Shaping a nanobody against a DUF3892 protein

A leucine in one of the target's loops meets both the framework and the CDRs of the starting nanobody. The target is a DUF3892 domain-containing protein, or possibly one domain of it, from an unclassified Parcubacteria group organism. All structures here are predicted, and every change in binding is a computational model's judgment of them rather than a measurement.

Target sequence: MAVRITEIAPKITPRPENVVVAHSSIQNFKWVNEQTLQTGVSSLPVMFDWIVNKKGQAFVKIGNNLPVPVFGTVAPTGQQYLRCLRNSSWSDELLELPLIIS

Starting nanobody: QVQLVESGGGLVQAGGSLRLSCAASGITSSILVMGWYRQAPGKERELVAGIFAEFPMTYYADSVKGRFTISRDNAKNTVYLQMNSLKPEDTAVYYCAADLLRSTGGLYWGQGTQVTVSS

Co-folded model of the target and the binder:
Amino acid sequence: MAVRITEIAPKITPRPENVVVAHSSIQNFKWVNEQTLQTGVSSLPVMFDWIVNKKGQAFVKIGNNLPVPVFGTVAPTGQQYLRCLRNSSWSDELLELPLIIS
Amino acid sequence: QVQLVESGGGLVQAGGSLRLSCAASGITSSILVMGWYRQAPGKERELVAGIFAEFPMTYYADSVKGRFTISRDNAKNTVYLQMNSLKPEDTAVYYCAADLLRSTGGLYWGQGTQVTVSS
């Protein structure tokens, strides 16, 4: 099963003119199943466990670029988060996604 | 040293089918993802389909979903694009592209293969 992550939400979303979202602050992910077209929203712990422990497959598609795979990683503090891998480097495509409007 | 060679283009009637192939050679690192782009005259190059080498995931542009199928043969470092129910608006030069694990820059590109769909 493979999903395309389409939108993100931070744990806390302030309402200033500028909203800053860092990878470690993303708490929820909206996704679409590419085979069934079913959509859903999953929390960071659920997505991390699915990708890392259950070998779930996720990717992001930004504009006209090739799709970029999403992997789980752990910060030096022990915090789990998700990040894209492009050209042998961690990359920031998740931060380019629209915010989930709830 | 990395070379992508497309084949399988040609002239076909609307409603017909073609199968494109892209063979990669000179690979010194793992391929992450390969895809097909197309460019019609006077238009920007657009991503048509993509496939990951290590995962059973595919992507299709909305304009080709249900008509085109991308597949791969990892032993040959080759991807295929099966194009069915072709329309005149599918007329374009089709380019293969690859993103490699140890790439130093952007994508690797093939030279392109012409697909012409007549009405």

Numbering runs sequentially along each chain, without an antibody scheme. The leucine is target L66. Beside it, the binder's CDR2 lies across target Q57, F59, P69 and F71, while CDR3 reaches target N87 and S88. Each design is compared with the baseline, the best so far, and all substitutions are in the binder.

What happens with Y to L at position 59, in CDR2, plus L to R at position 100, in CDR3? The design is predicted to bind worse. Binder Y59 packs against target K61 and P67, while L100 only grazes target N87. The variant cannot be placed reliably, and neither substitution can be singled out.

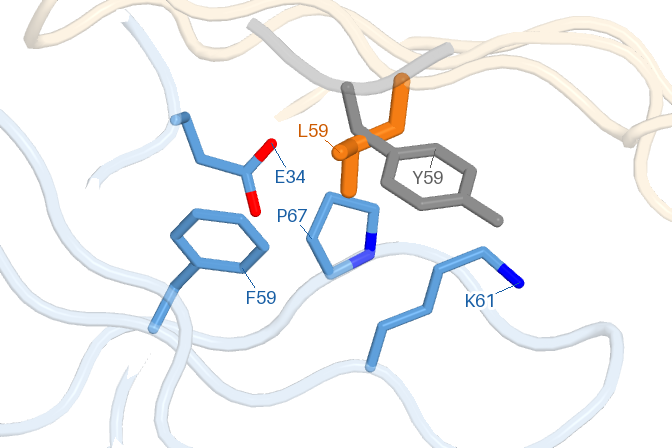
Y to L at position 59 near target E34, F59, K61 and P67, with the old side chain gray, the new one orange and target residues blue. Throughout, dashed lines are the polar contacts of just the one model drawn; the description keeps to bonds found in a majority of the models.

How does F to W at position 55, in CDR2, fare? Computed binding stays about level. Both rings rest on target Q57, P69 and F71, so the larger one apparently fits without finding anything new.

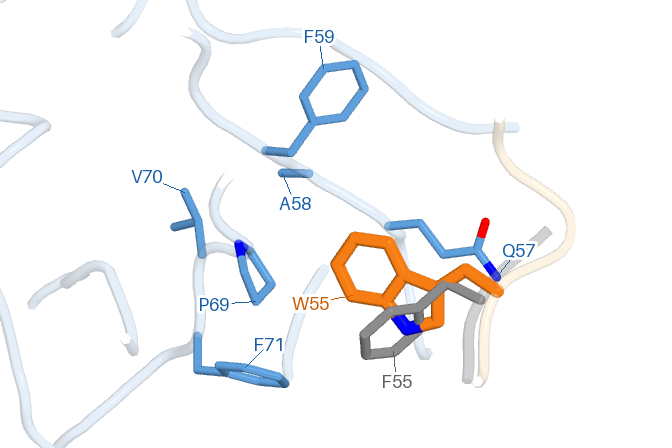
F to W at position 55 near target Q57, P69 and F71.

What about G to L at position 105, in CDR3? This is predicted to be neutral. The glycine brushes target N87, and the leucine makes no lasting contact, probably leaving its added hydrophobic surface unused.

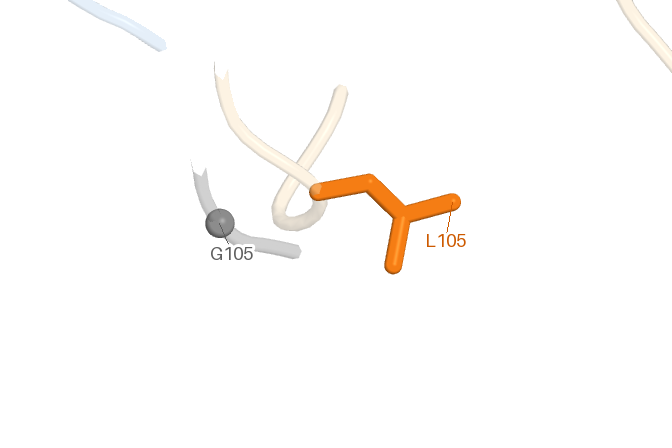
G to L at position 105, with no target residue close enough to draw.

What does F to Y at position 52, in CDR2, do? Predicted affinity falls. Binder F52 sits on a hydrophobic patch of target F59, P67, V68 and P69. A hydroxyl may be hard to accommodate there, though the variant has no dependable pose to confirm this.

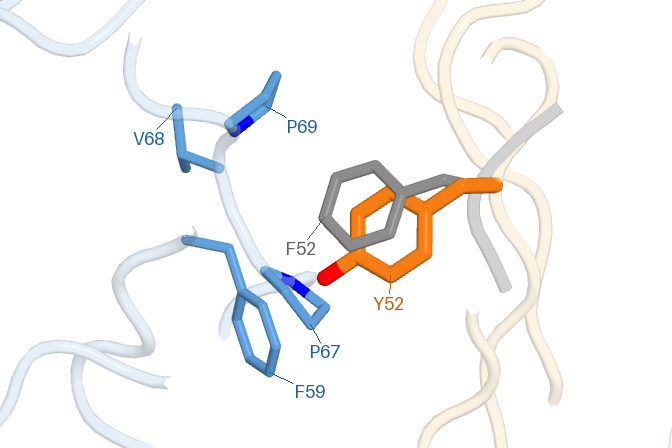
F to Y at position 52 near target F59, P67, V68 and P69.

And F to L at position 52? The design is predicted to bind about as well as the baseline. Leucine keeps the position nonpolar, which may suit the patch, but its pose is uncertain, so it may not reproduce the ring's packing.

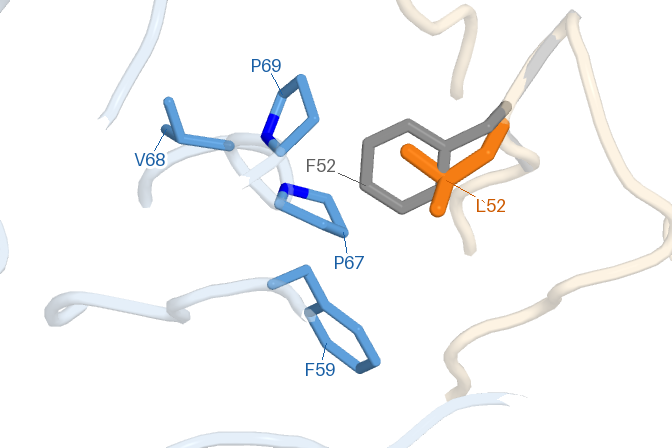
F to L at position 52 near target F59, P67, V68 and P69.

What follows from L to G at position 100 with S to T at position 103, both in CDR3? Computed binding goes down. In the baseline, binder L100 skims target N87 and S103 hydrogen-bonds to it. Glycine could loosen the loop, or threonine's methyl could disturb the bond, but no trustworthy pose emerges.

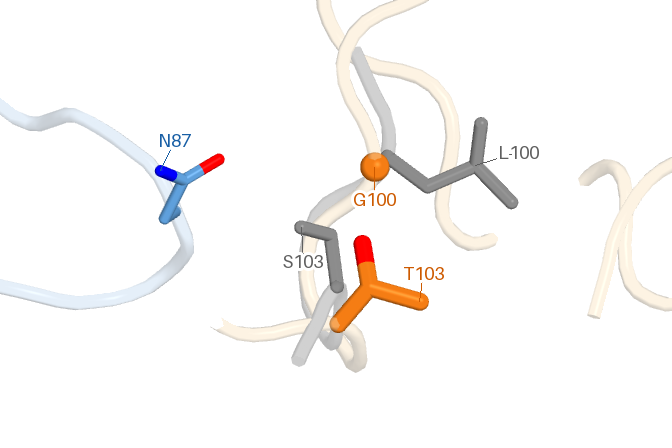
S to T at position 103 and L to G at position 100 near target N87, with the variant laid onto the earlier design's pose.

How do F to V at position 55 and G to R at position 105 perform together? Predicted affinity hardly moves. Valine keeps target Q57 but loses P69 and F71, and arginine finds no stable partner. Binder L32 gains target R86, and binder V33 replaces Y59 against target P67, shifts that may offset the loss.

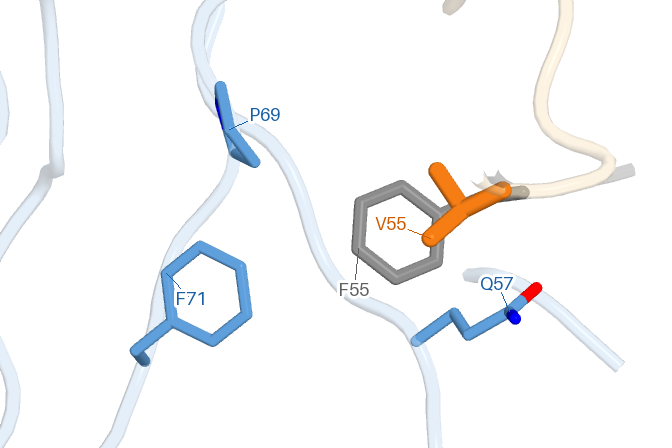
F to V at position 55 near target Q57, P69 and F71.

What is the effect of L to P at position 101, in CDR3? The design is predicted to bind better and becomes the baseline. The leucine packs on target S88 and hydrogen-bonds to it through the backbone, whereas proline packs on target N87. Binder L32 and D99 now meet target R86, and V33 takes over target P67 from binder Y59. Proline restricts the backbone and may hold CDR3 in a shape that suits this loop.

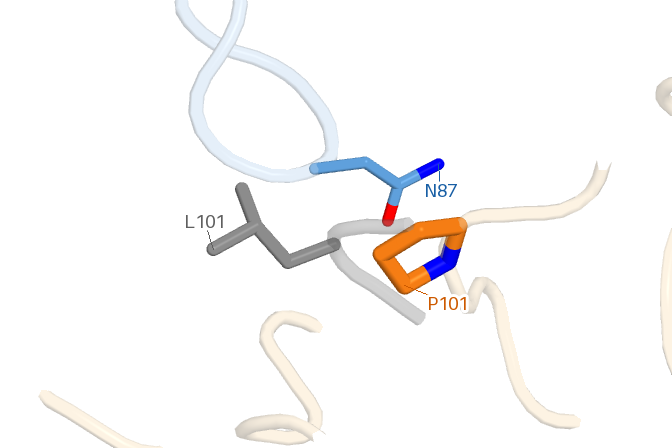
L to P at position 101 near target N87, with the old binder laid onto the new pose.

What comes of L to H at position 32, in CDR1, with F to L at position 55? Predicted affinity rises sharply, and both are carried forward. Binder L32 packs against target R86 and N87, while histidine only grazes N87. L55 keeps target P69 and F71, and binder M57 gains P69. However, binder L100 loses a backbone hydrogen bond to target N87, and binder K65 approaches the like-charged target R4. These contacts do not explain so large a gain, and neither substitution can take sole credit.

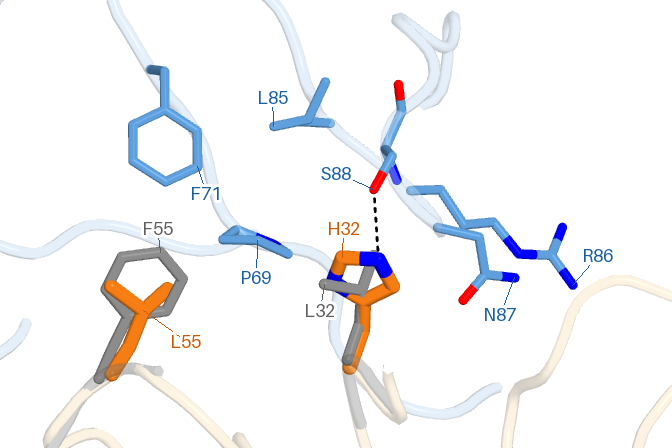
F to L at position 55 and L to H at position 32 near target P69, F71, R86, N87 and S88.

Does A to G at position 98, in CDR3, matter? By the model, binding is about as likely as before. Either residue has only marginal contact with target L66, so the methyl group seems to contribute little.

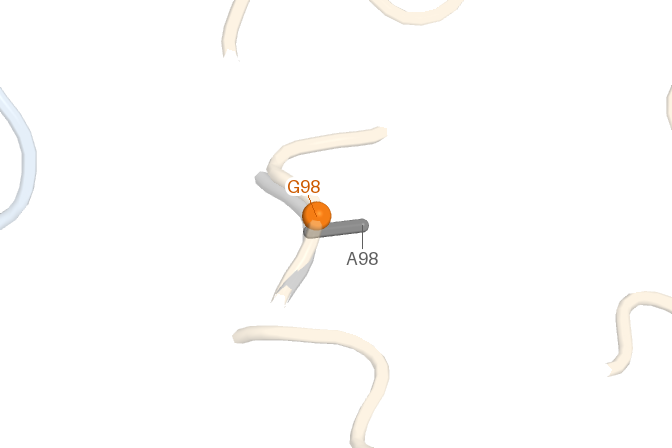
A to G at position 98, with no target residue close enough to draw.

How about H to T at position 32? The substitution is predicted to be neutral. Threonine turns a glancing contact with target N87 into a hydrogen bond. That may simply replace a bond to water, giving little net benefit.

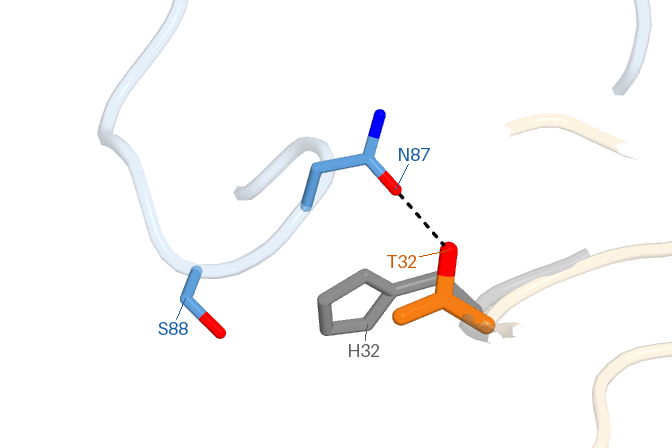
H to T at position 32 near target N87 and S88.

What happens with F to W at position 52 and P to L at position 56, both in CDR2? The design is predicted to bind far worse. Tryptophan touches the same patch as phenylalanine, but leucine almost lets go of target Q57. Binder V33 loses target P67 and binder M57 loses target A2, although binder Y59 regains P67 and L100 its backbone bond to N87. Extra bulk, the missing proline or both may unsettle CDR2.

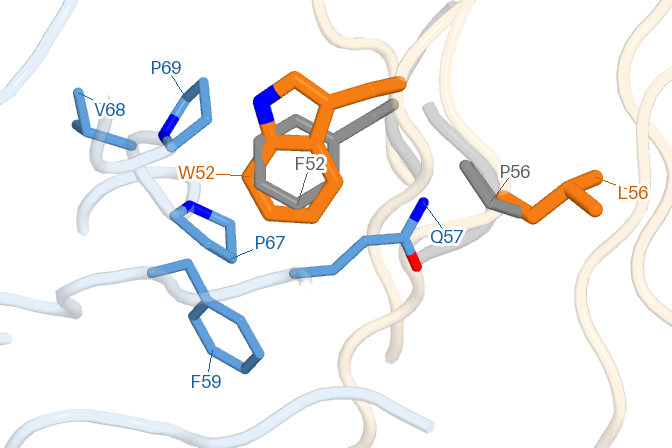
F to W at position 52 and P to L at position 56 near target Q57, F59, P67, V68 and P69.

What does A to M at position 53, in CDR2, bring? Computed binding goes up, making this the new baseline. Neither residue touches the target consistently, so direct contacts offer no explanation. An effect on the loop's shape is possible.

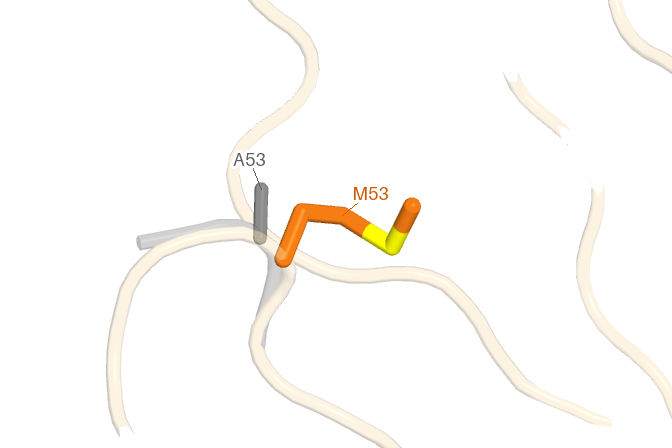
A to M at position 53, with no target residue close enough to draw.

How does Y to R at position 59 turn out? The design is much less likely to bind, by the model. Binder Y59 now packs against target R4, F59 and K61. Arginine removes the ring and brings positive charge toward two basic residues, so repulsion is plausible, though the variant's pose is unresolved.

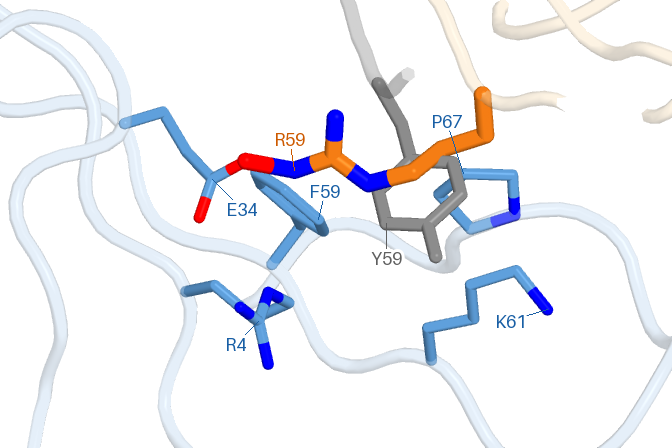
Y to R at position 59 near target R4, E34, F59 and K61.

What about P to A at position 56 with P to Y at position 101? The pair is predicted to be deleterious. Alanine trades packing on target Q57 for a backbone hydrogen bond, and tyrosine still lies against target N87. Binder H32 moves to target P69, giving up its current packing on N87 and hydrogen bond to S88. Losing either proline could relax a useful loop shape.

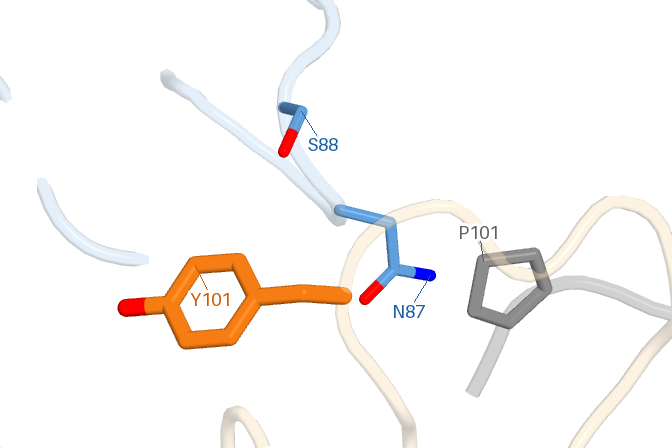
P to Y at position 101 near target N87 and S88, with the old binder laid onto the new pose.

What results from Y to W at position 59? Predicted affinity is essentially unchanged. Tryptophan keeps target F59 and K61 but loses R4, and binder Y37 loses its hydrogen bond to the backbone of target L66. Either aromatic ring seems to serve.

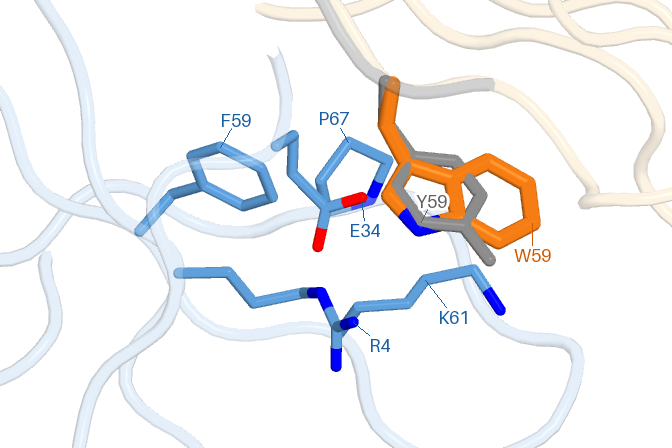
Y to W at position 59 near target R4, F59 and K61.

The best design overall carries H32, M53, L55 and P101. It is predicted to bind far better than the start, with a confidently modelled interface.

Final nanobody: QVQLVESGGGLVQAGGSLRLSCAASGITSSIHVMGWYRQAPGKERELVAGIFMELPMTYYADSVKGRFTISRDNAKNTVYLQMNSLKPEDTAVYYCAADLPRSTGGLYWGQGTQVTVSS

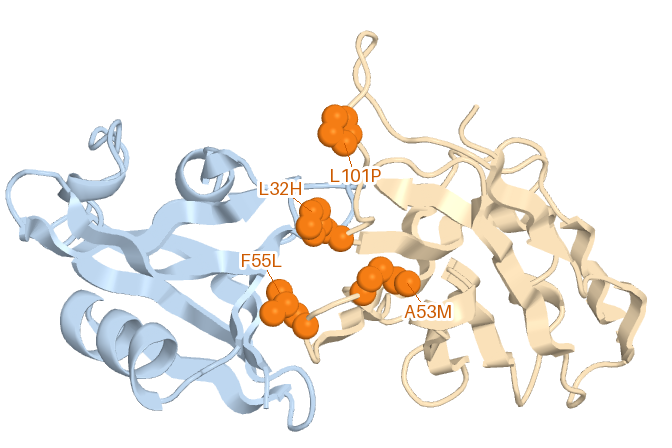
The whole final complex, with the target pale blue, the binder pale orange and side chains that differ from the start as orange spheres.

For this target, the predictions favor a hydrophobic center with a polar edge. Binder V33, Y37, L47 and L107 surround target L66, while Y37 and the backbones of R45 and L47 hydrogen-bond to its loop, although none of these positions is varied here. In CDR2, they favor a moderately sized nonpolar side chain at position 52, best supported as phenylalanine, and an aromatic ring at 59. Binder M57 spans the neighboring target strands, and position 55 tolerates several hydrophobic sizes.

At the edge, binder D99 forms a salt bridge with target R86 and a hydrogen bond to N87, and either histidine or threonine suits position 32. The predictions also favor proline at 101 and methionine at 53, while keeping proline at 56 is supported only by paired substitutions. They argue against tyrosine at 52 and arginine at 59, and suggest caution with tryptophan at 52 or replacing L100, both tested only alongside another change.